# Tuning a nanobody against a DUF2272 protein

We start with a 123-residue nanobody that sits on its target with all three CDR loops in contact. The target is a DUF2272 domain-containing protein from Alphaproteobacteria, possibly just one domain of it.

Target: MPHTERARLARPSRSRQGSASFAGSCPHLSLTPRRMPCSCAQMNEIAARLVAVATREWESFRRTTRRIDDSWHLGANLDEPPFTQRIGDYWDAVGRPTWDGLTPEPWSAAFISWCFTEAGAGDAFWGDETHSVYVDRIRRHDGMSERLTLHDPALIAPRVGDLIWNSRGENDPPASYANALAQLDAGRFFDSHVDVVVAVEGGVCSSIGGNVWFQKVGGSVTRSDWRLDGEGRLADDRKVWIGVIRNEL

Starting nanobody: QVQLVESGGGLVQAGGSLRLSCAASGSIDNIFLTGWYRQAPGKERELVAAIRSGGATKYADSVKGRFTISRDNAKNTVYLQMNSLKPEDTAVYYCNFVVPLGDDPYGRLERYWGKGTPVTVSS

Predicted complex (target, then binder):
């Protein structure tokens, strides 16, 4: 069964959770109320924890890295027993408790969904085993926080804590942001990939995602470096970029 | 286009051993996952064991410690060593190869099945 035909049933809505004020006390903290307030960054507090969670998993997988010149450092992957089982934890987050790294299904969406759970997103993020399913929820705010918004990658520069979304596969993959939206509007889900942006520096966007493969070496939690243009927008032609998800959680 | 040929089945007494082999008749240089399934009369096909190209394995609980899956990548062959056989292991055993058709390991997966090899374990 092609992944592009895998549809997820709607879940009971709890979209109001995304509008909830975190600790409401951030602006009132007497520690350092205004300038820096790391606590006042609660509007982005979950985004910061998301970056931390993804980074810790990347480090645990021994830092598999795809560099800007497309050279690689290889760490652990799904073929090694503790990581084979760790991928089972990612699958658990999307309702697949018997699946693991040996299941012949891509686990990158399970990884992103798990990262949001571990970051404490709660009802602000309704994950799925398919990226395009939960991205459709984001753009419609269907069981998703209004603090997550989908944008044309040609019009917005990614920031640390955002998600970047690229086309994948060979079954009529979206060629652009507009094509991805048109397919979702028609009720068609498709194969794609999403990473968490963990750094933006010097014309390079670094991101972390699950199930990223070097050739036939099993998939890993991998950090990848992508070229940006002079305005900081995704410009790396190794991927077809179809979205940026601004994360203000 | 690719055919899988199982061999090594047959009749064996309880407590005995069998070694199943499954060979691909064509070239499959990039086998992603290989497995053995079994189906007893009137029951659904169930996973027995699977092995990844990198060597990681998975077993059904009912066979752990008794069965061992292995592969020879150069020969595109997978083996199932079955020890301490029980009457409830009686089934037709099928091998399965999962092969990616493109550069994306999960973009298109083709599944190849053997025709099956019968195993009967007598008490």
């Amino acid at each position: 069964m092609p992944h592009t035909e895998r549809a997820r049933l709607a879940r009971p809505s709890r979209s109001r959770q995304g509008s909830a004020s975190f600790a409401g006390s951030c602006p009132h903290l007497s520690l350092t109320p205004r300038r820096m307030p790391c606590s006042c960054a609660q509007m982005n507090e979950i985004a910061a924890r998301l970056v931390a969670v993804a980074t810790r998993e990347w480090e645990s997988f021994r830092r598999t890295t795809r560099r800007i010149d497309d050279s690689w450092h290889l760490g652990a992957n799904l073929d090694e027993p503790p990581f084979t089982q760790r991928i089972g934890d990612y699958w658990d987050a999307v309702g697949r408790p018997t699946w693991d790294g040996l299941t012949p299904e891509p686990w990158s969406a399970a990884f992103i969904s798990w990262c949001f759970t571990e970051a404490g997103a709660g009802d602000a993020f309704w994950g799925d085993e398919t990226h395009s399913v939960y991205v459709d929820r984001i753009r419609r705010h269907d069981g998703m926080s209004e603090r997550l918004t989908l944008h044309d990658p040609a019009l917005i520069a990614p920031r640390v804590g955002d998600l970047i979304w690229n086309s994948r596969g060979e079954n009529d993959p979206p060629a652009s942001y507009a094509n991805a939206l048109a397919q979702l509007d028609a009720g068609r889900f498709f194969d794609s990939h999403v990473d968490v942006v963990v750094a933006v520096e010097g014309g390079v966007c670094s991101s972390i995602g699950g199930n990223v493969w070097f050739q036939k070496v099993g998939g890993s939690v991998t950090r990848s470096d992508w070229r940006l243009d002079g305005e900081g927008r995704l410009a790396d032609d190794r991927k077809v970029w179809i979205g940026v998800i601004r994360n203000e959680l | 286009q690719v055919q899988l040929v199982e061999s090594g089945g047959g009749l064996v007494q309880a407590g005995g051993s069998l070694r199943l082999s499954c060979a691909a008749s064509g070239s499959i240089d990039n086998i992603f996952l290989t497995g053995w399934y079994r189906q007893a009369p009137g029951k659904e096909r169930e996973l027995v064991a699977a092995i990844r190209s990198g060597g990681a394995t998975k077993y059904a609980d009912s066979v752990k410690g008794r069965f061992t899956i292995s592969r020879d990548n150069a020969k595109n062959t997978v083996y199932l060593q079955m020890n301490s056989l029980k009457p409830e292991d009686t089934a037709v055993y099928y091998c399965n190869f999962v092969v990616p058709l493109g550069d994306d390991p999960y973009g298109r997966l083709e599944r190849y099945w053997g025709k099956g090899t019968p195993v009967t374990v007598s008490s």

Numbering is sequential along each chain, with no antibody scheme. The binder's CDR1 rests on target P104, W213 and K216, while CDR2 forms salt bridges to target D79 and D100. CDR3 lies across target P104 and W213 and pairs charges with target R168 and E170.

Every structure and every effect on binding here comes from computation, not from experiment. Each candidate adds binder mutations to the reference, our best design so far.

## 1. R52H+G107Y

In CDR2, binder R52 packs against target L78, D79 and L102 and forms a salt bridge with D79. Binder G107, in CDR3, has no steady contact. Incorporating R52H+G107Y is predicted to reduce affinity. No reliable pose emerges, so we cannot read new contacts. Histidine is shorter and mostly neutral, and probably cannot replace that bridge.

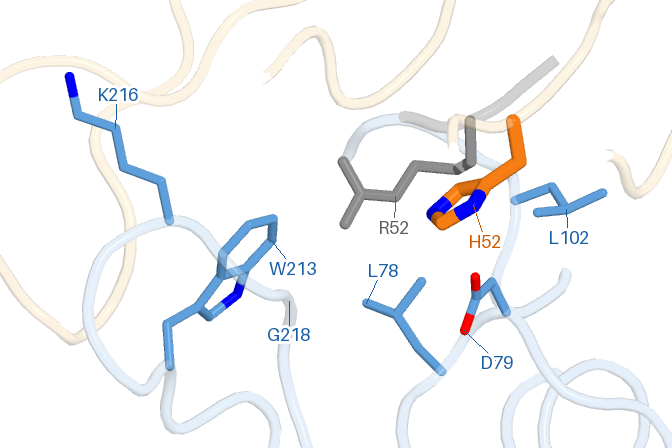
R52H, with the old side chain gray, the new one orange and target residues, including L78, D79 and L102, blue. Only one of the repeated predictions is pictured each time, with dashes for its possible hydrogen bonds; some don't hold up in repeat predictions, and the text doesn't count them.

## 2. A56Q+Y106N

Binder A56, in CDR2, touches target D79, while binder Y106, in CDR3, lies against target P104, E105, P106, N211 and W213. Under A56Q+Y106N, the predicted affinity moves downward. The pose is uncertain, but losing a broad aromatic surface is a plausible cost.

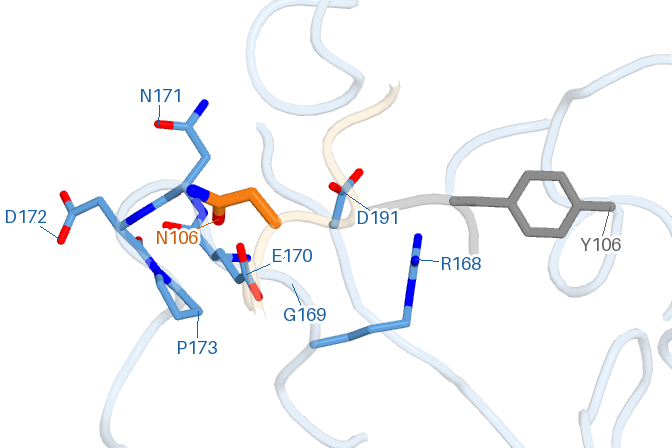
Y106N, laid onto the earlier design's pose, near target R168, E170 and D191.

## 3. G102R+D104S

Within CDR3, binder G102 grazes target E170 and K216, and binder D104 pairs with target R168. G102R+D104S appears strongly detrimental to predicted binding. We get no dependable placement. The pair makes the loop more positive beside a target arginine and lysine, which may repel it.

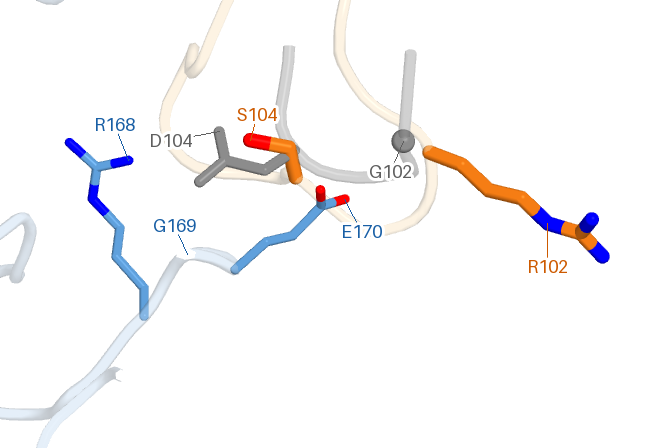
G102R+D104S beside target R168, G169 and E170.

## 4. R52T+G107F

We return to binder R52, the partner of target D79, and to the contact-free binder G107. Adding R52T+G107F should make modelled binding weaker. The pose is again unresolved. Threonine lacks arginine's reach and charge, although a bulky ring replacing glycine could also be responsible.

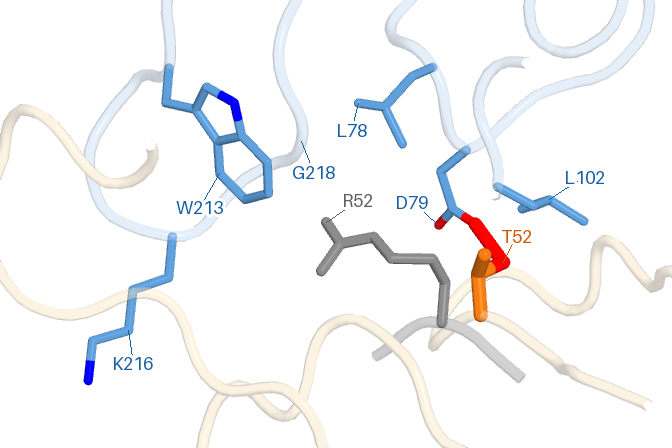
R52T near target L78, D79 and L102.

## 5. G102S+D104N

This candidate changes binder G102, at the edge of target E170 and K216, and binder D104, bridged to target R168. Incorporating G102S+D104N is expected to reduce affinity. No pose is trustworthy. Asparagine keeps aspartate's shape without its charge, so charge may matter, but so may glycine's flexibility.

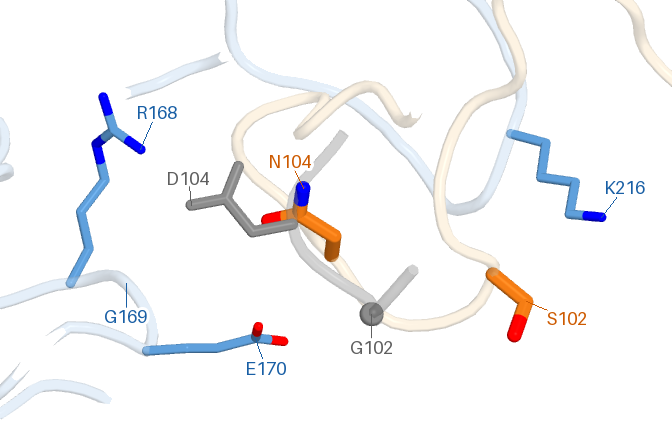
G102S+D104N near target R168, E170 and K216.

## 6. G102S+Y106L

Here the lightly engaged binder G102 changes along with binder Y106, which spans target P104 to P106, N211 and W213. Under G102S+Y106L, the computed affinity falls. The binder finds no settled position. Leucine is hydrophobic but offers neither a flat ring nor a hydroxyl, which may be part of the cost.

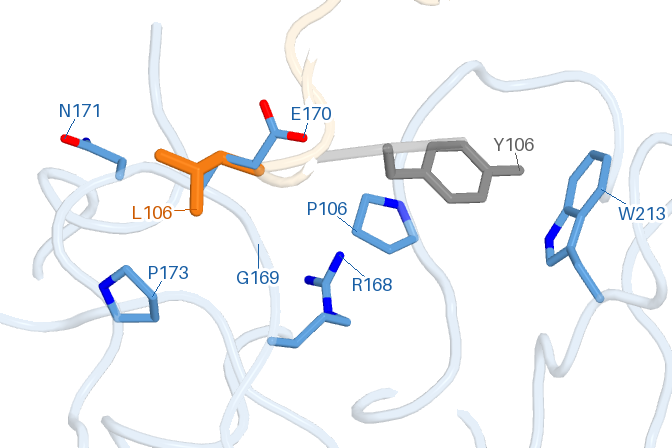
Y106L, laid onto the earlier design's pose, near target P106, R168 and W213.

## 7. P105D+R108D

In CDR3, binder P105 rests on target W213, and binder R108 forms a salt bridge with target E170. P105D+R108D appears highly beneficial to predicted binding, and becomes the reference.

Binder D105 now bridges to target R66 and K239, and its backbone hydrogen-bonds to that of target W213. Binder D108 pairs with target R168, which binder D104 releases. Binder Y106 gains a hydrogen bond to target N166, and binder R111 gains one to the backbone of target P104. The likely lesson is that this basic patch suits an acidic loop, though we cannot divide the credit between the mutations.

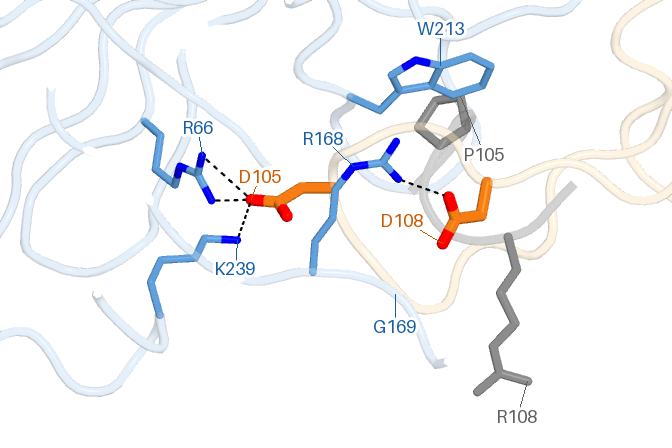
P105D+R108D, with the old binder laid onto the new pose, among target R66, R168, W213 and K239.

## 8. L33R+G107S

Binder L33, in CDR1, sits against target L102 and P104, and binder G107 now brushes target W213. Adding L33R+G107S should make modelled binding much weaker. No convincing pose remains. A charge probably fits poorly against leucine and proline, and the lost glycine may contribute.

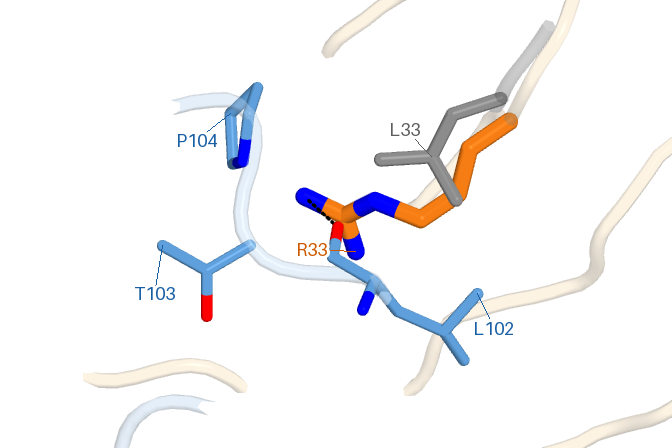
L33R beside target L102, T103 and P104.

## 9. F32D+D103G

Binder F32, in CDR1, packs against target L78 and W213. Binder D103, in CDR3, lies near the similarly charged target E170. Incorporating F32D+D103G is predicted to reduce affinity sharply. Binder D32 only skims target W213, and binder G103 holds no contact. Any relief from repulsion seems outweighed by the loss of hydrophobic packing.

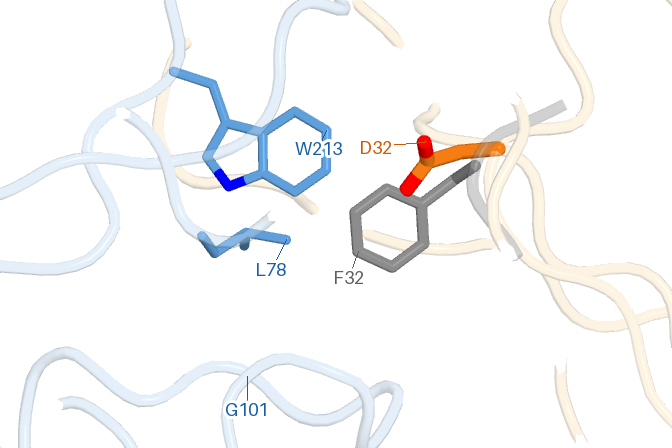
F32D near target L78, G101 and W213.

## 10. L101Y+R111H

In CDR3, binder L101 just reaches target K216. Binder R111 hydrogen-bonds to the backbone of target P104 and pairs with target E105. Under L101Y+R111H, the predicted affinity moves upward, and we carry both forward.

Binder Y101 remains marginal, binder H111 packs on target P104, and binder K58 gains a hydrogen bond to target T103. A ring may suit the proline, but with a salt bridge given up, the contacts do not fully explain the gain.

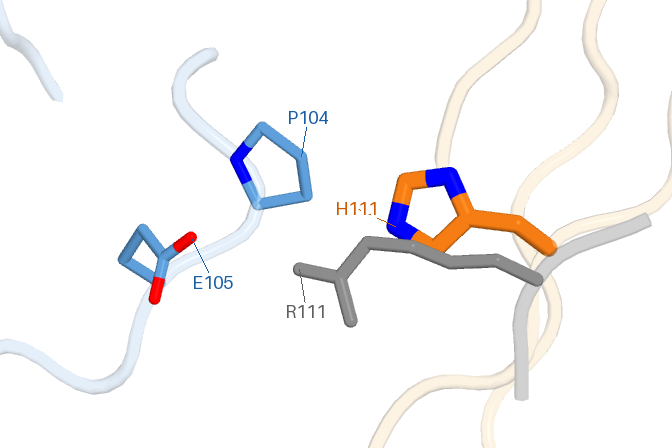
R111H beside target P104 and E105.

## 11. Y106E+G107M

Binder Y106 now hydrogen-bonds to target N166 and K239 and packs against target R168, H193, V212 and K239. Binder G107 lightly touches target W213. Y106E+G107M appears detrimental to predicted binding.

Binder E106 bridges to target R168 and hydrogen-bonds to target S108 and H193, while binder M107 packs on target W213. However, binder F32 loses its packing on target L78 and W213. The new contacts apparently cannot repay what the two aromatic rings provided.

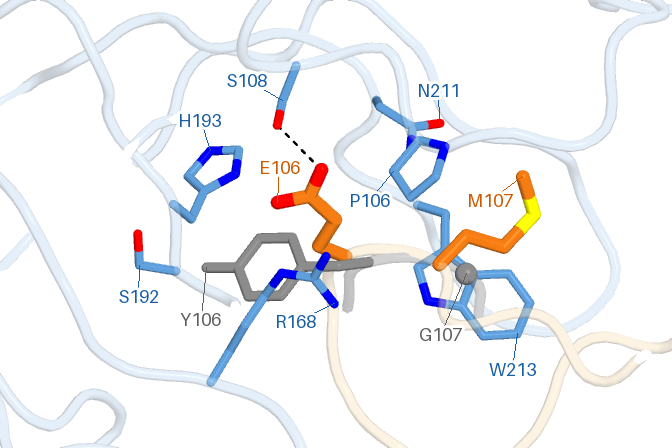
Y106E+G107M among target S108, R168, H193 and W213.

## 12. Y106D+G107E

We revisit binder Y106, held between target N166, H193 and K239, and binder G107, beside target W213. Adding Y106D+G107E should make modelled binding weaker.

Binder D106 pairs with target K239. Binder E107 pairs with target R168 and hydrogen-bonds to target S108, H193 and N211. Extra polar contacts need not pay: burying carboxylates means stripping away water, and the tyrosine's packing is gone.

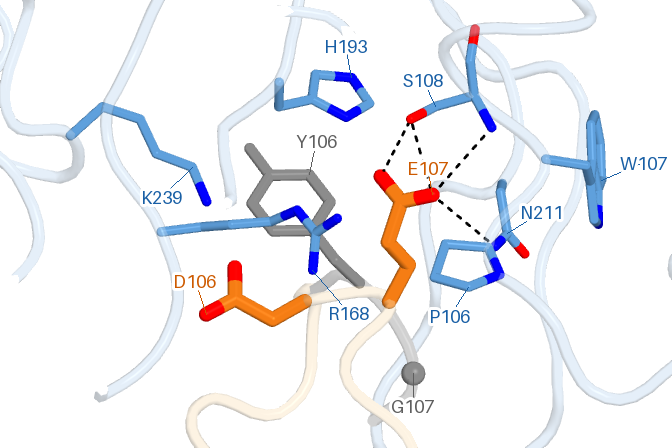
Y106D+G107E among target S108, R168, H193, N211 and K239.

## 13. A56L+D105P

Binder A56 currently touches target L102, and binder D105 bridges to target R66 and K239. Incorporating A56L+D105P is expected to reduce affinity.

Binder L56 still contacts target L102, and the restored proline keeps the backbone hydrogen bond to target W213. Both salt bridges vanish, as does the hydrogen bond from binder Y106 to target K239. This points to the aspartate's charge, although A56L may share the blame.

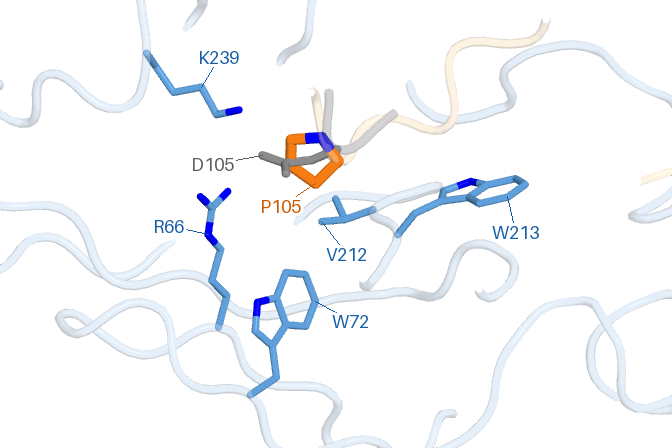
D105P near target R66, W213 and K239.

## 14. R52K+G107I

Binder R52 still contacts target L78, D79 and L102, and binder G107 sits at the edge of target W213. Under R52K+G107I, the computed affinity drops steeply.

Binder K52 keeps the salt bridge to target D79 but leaves target L78, and binder I107 packs on target W213. Hydrogen bonds from binder K58 to target T103 and from binder Y106 to target K239 disappear. Keeping the charge is not enough here; arginine's shape, glycine's backbone freedom or both may matter.

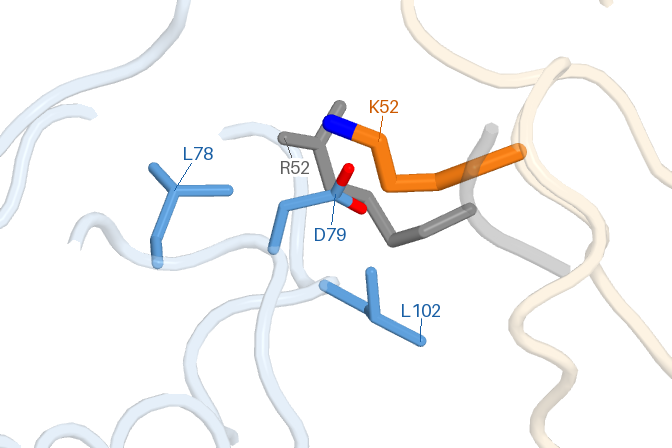
R52K beside target L78, D79 and L102.

## 15. A56G+Y106G

Binder A56 rests on target L102, while binder Y106 contacts target N166, R168, H193, V212 and K239. A56G+Y106G appears unfavorable for predicted binding.

The pose shifts. Binder G56 hardly reaches the target, and binder G106 makes only a backbone hydrogen bond to target R168. Binder D104 pairs with target R66 and takes over the backbone bond to target W213 from binder D105. The tyrosine probably helps hold the loop in register.

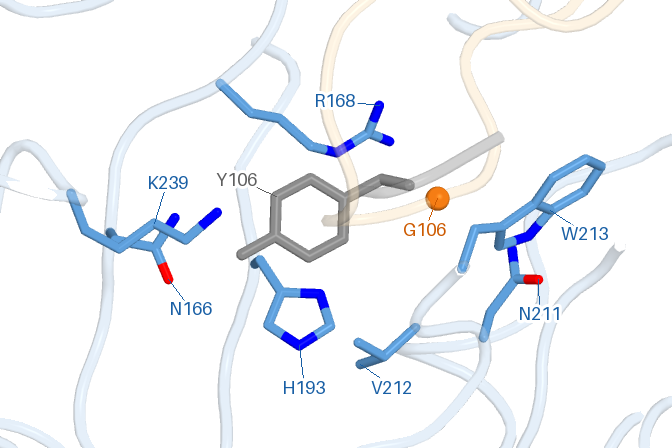
Y106G among target N166, R168, H193, V212 and K239.

## 16. T34M+S53P

Binder T34, by CDR1, has no steady target contact, and binder S53, in CDR2, only grazes target D79. Adding T34M+S53P should make modelled binding tighter, and we keep both.

Neither new residue holds a contact. Binder R52 even loses its packing on target L78, and binder A56 on target L102. The contacts do not explain this gain, though proline might stiffen CDR2 and methionine might improve internal packing.

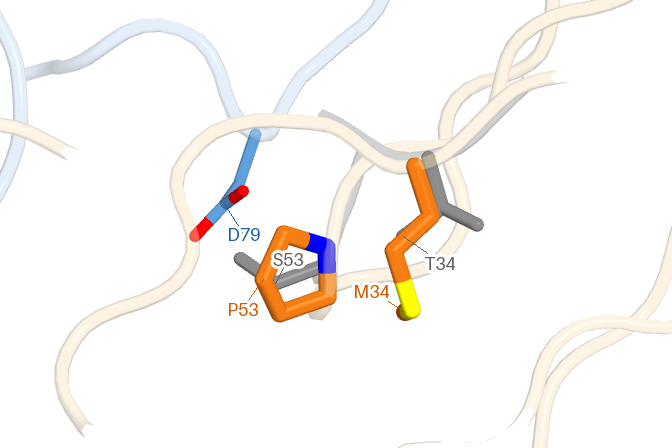
T34M+S53P with target D79.

## What this target wants

Our best design carries T34M+S53P+L101Y+P105D+R108D+R111H. Its modelled interface is confident, and its predicted binding is far better than at the start.

Final nanobody: QVQLVESGGGLVQAGGSLRLSCAASGSIDNIFLMGWYRQAPGKERELVAAIRPGGATKYADSVKGRFTISRDNAKNTVYLQMNSLKPEDTAVYYCNFVVPYGDDDYGDLEHYWGKGTPVTVSS

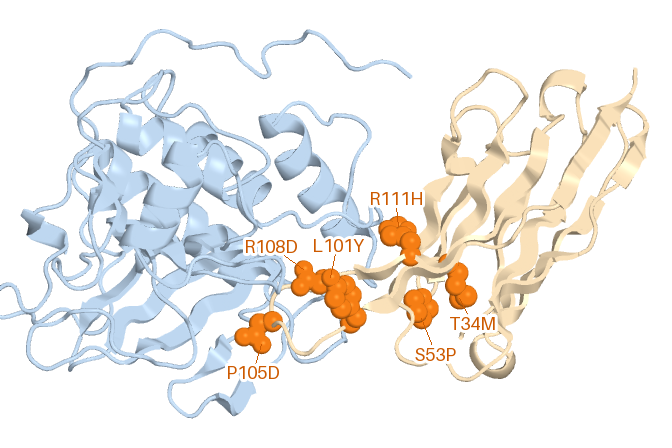
The whole final complex, with the target pale blue, the binder pale orange and side chains that differ from the start as orange spheres.

The predictions favor an acidic CDR3: binder D105 facing target R66 and K239, and binder D104 and D108 facing target R168. Within that loop they favor tyrosine at binder position 106, where it both packs and hydrogen-bonds.

Around target L78, L102, P104 and W213, they favor hydrophobic or ring-shaped side chains, supplied by binder F32, L33, V98, P100, L109 and H111. The target's D79 and D100 call for positive partners, binder R52 and K58.

They argue against charges at binder positions 32 and 33, against replacing binder R52 or Y106, and against adding side chains at binder G102 or G107. Because the mutations always come in pairs, these remain inferences about individual positions.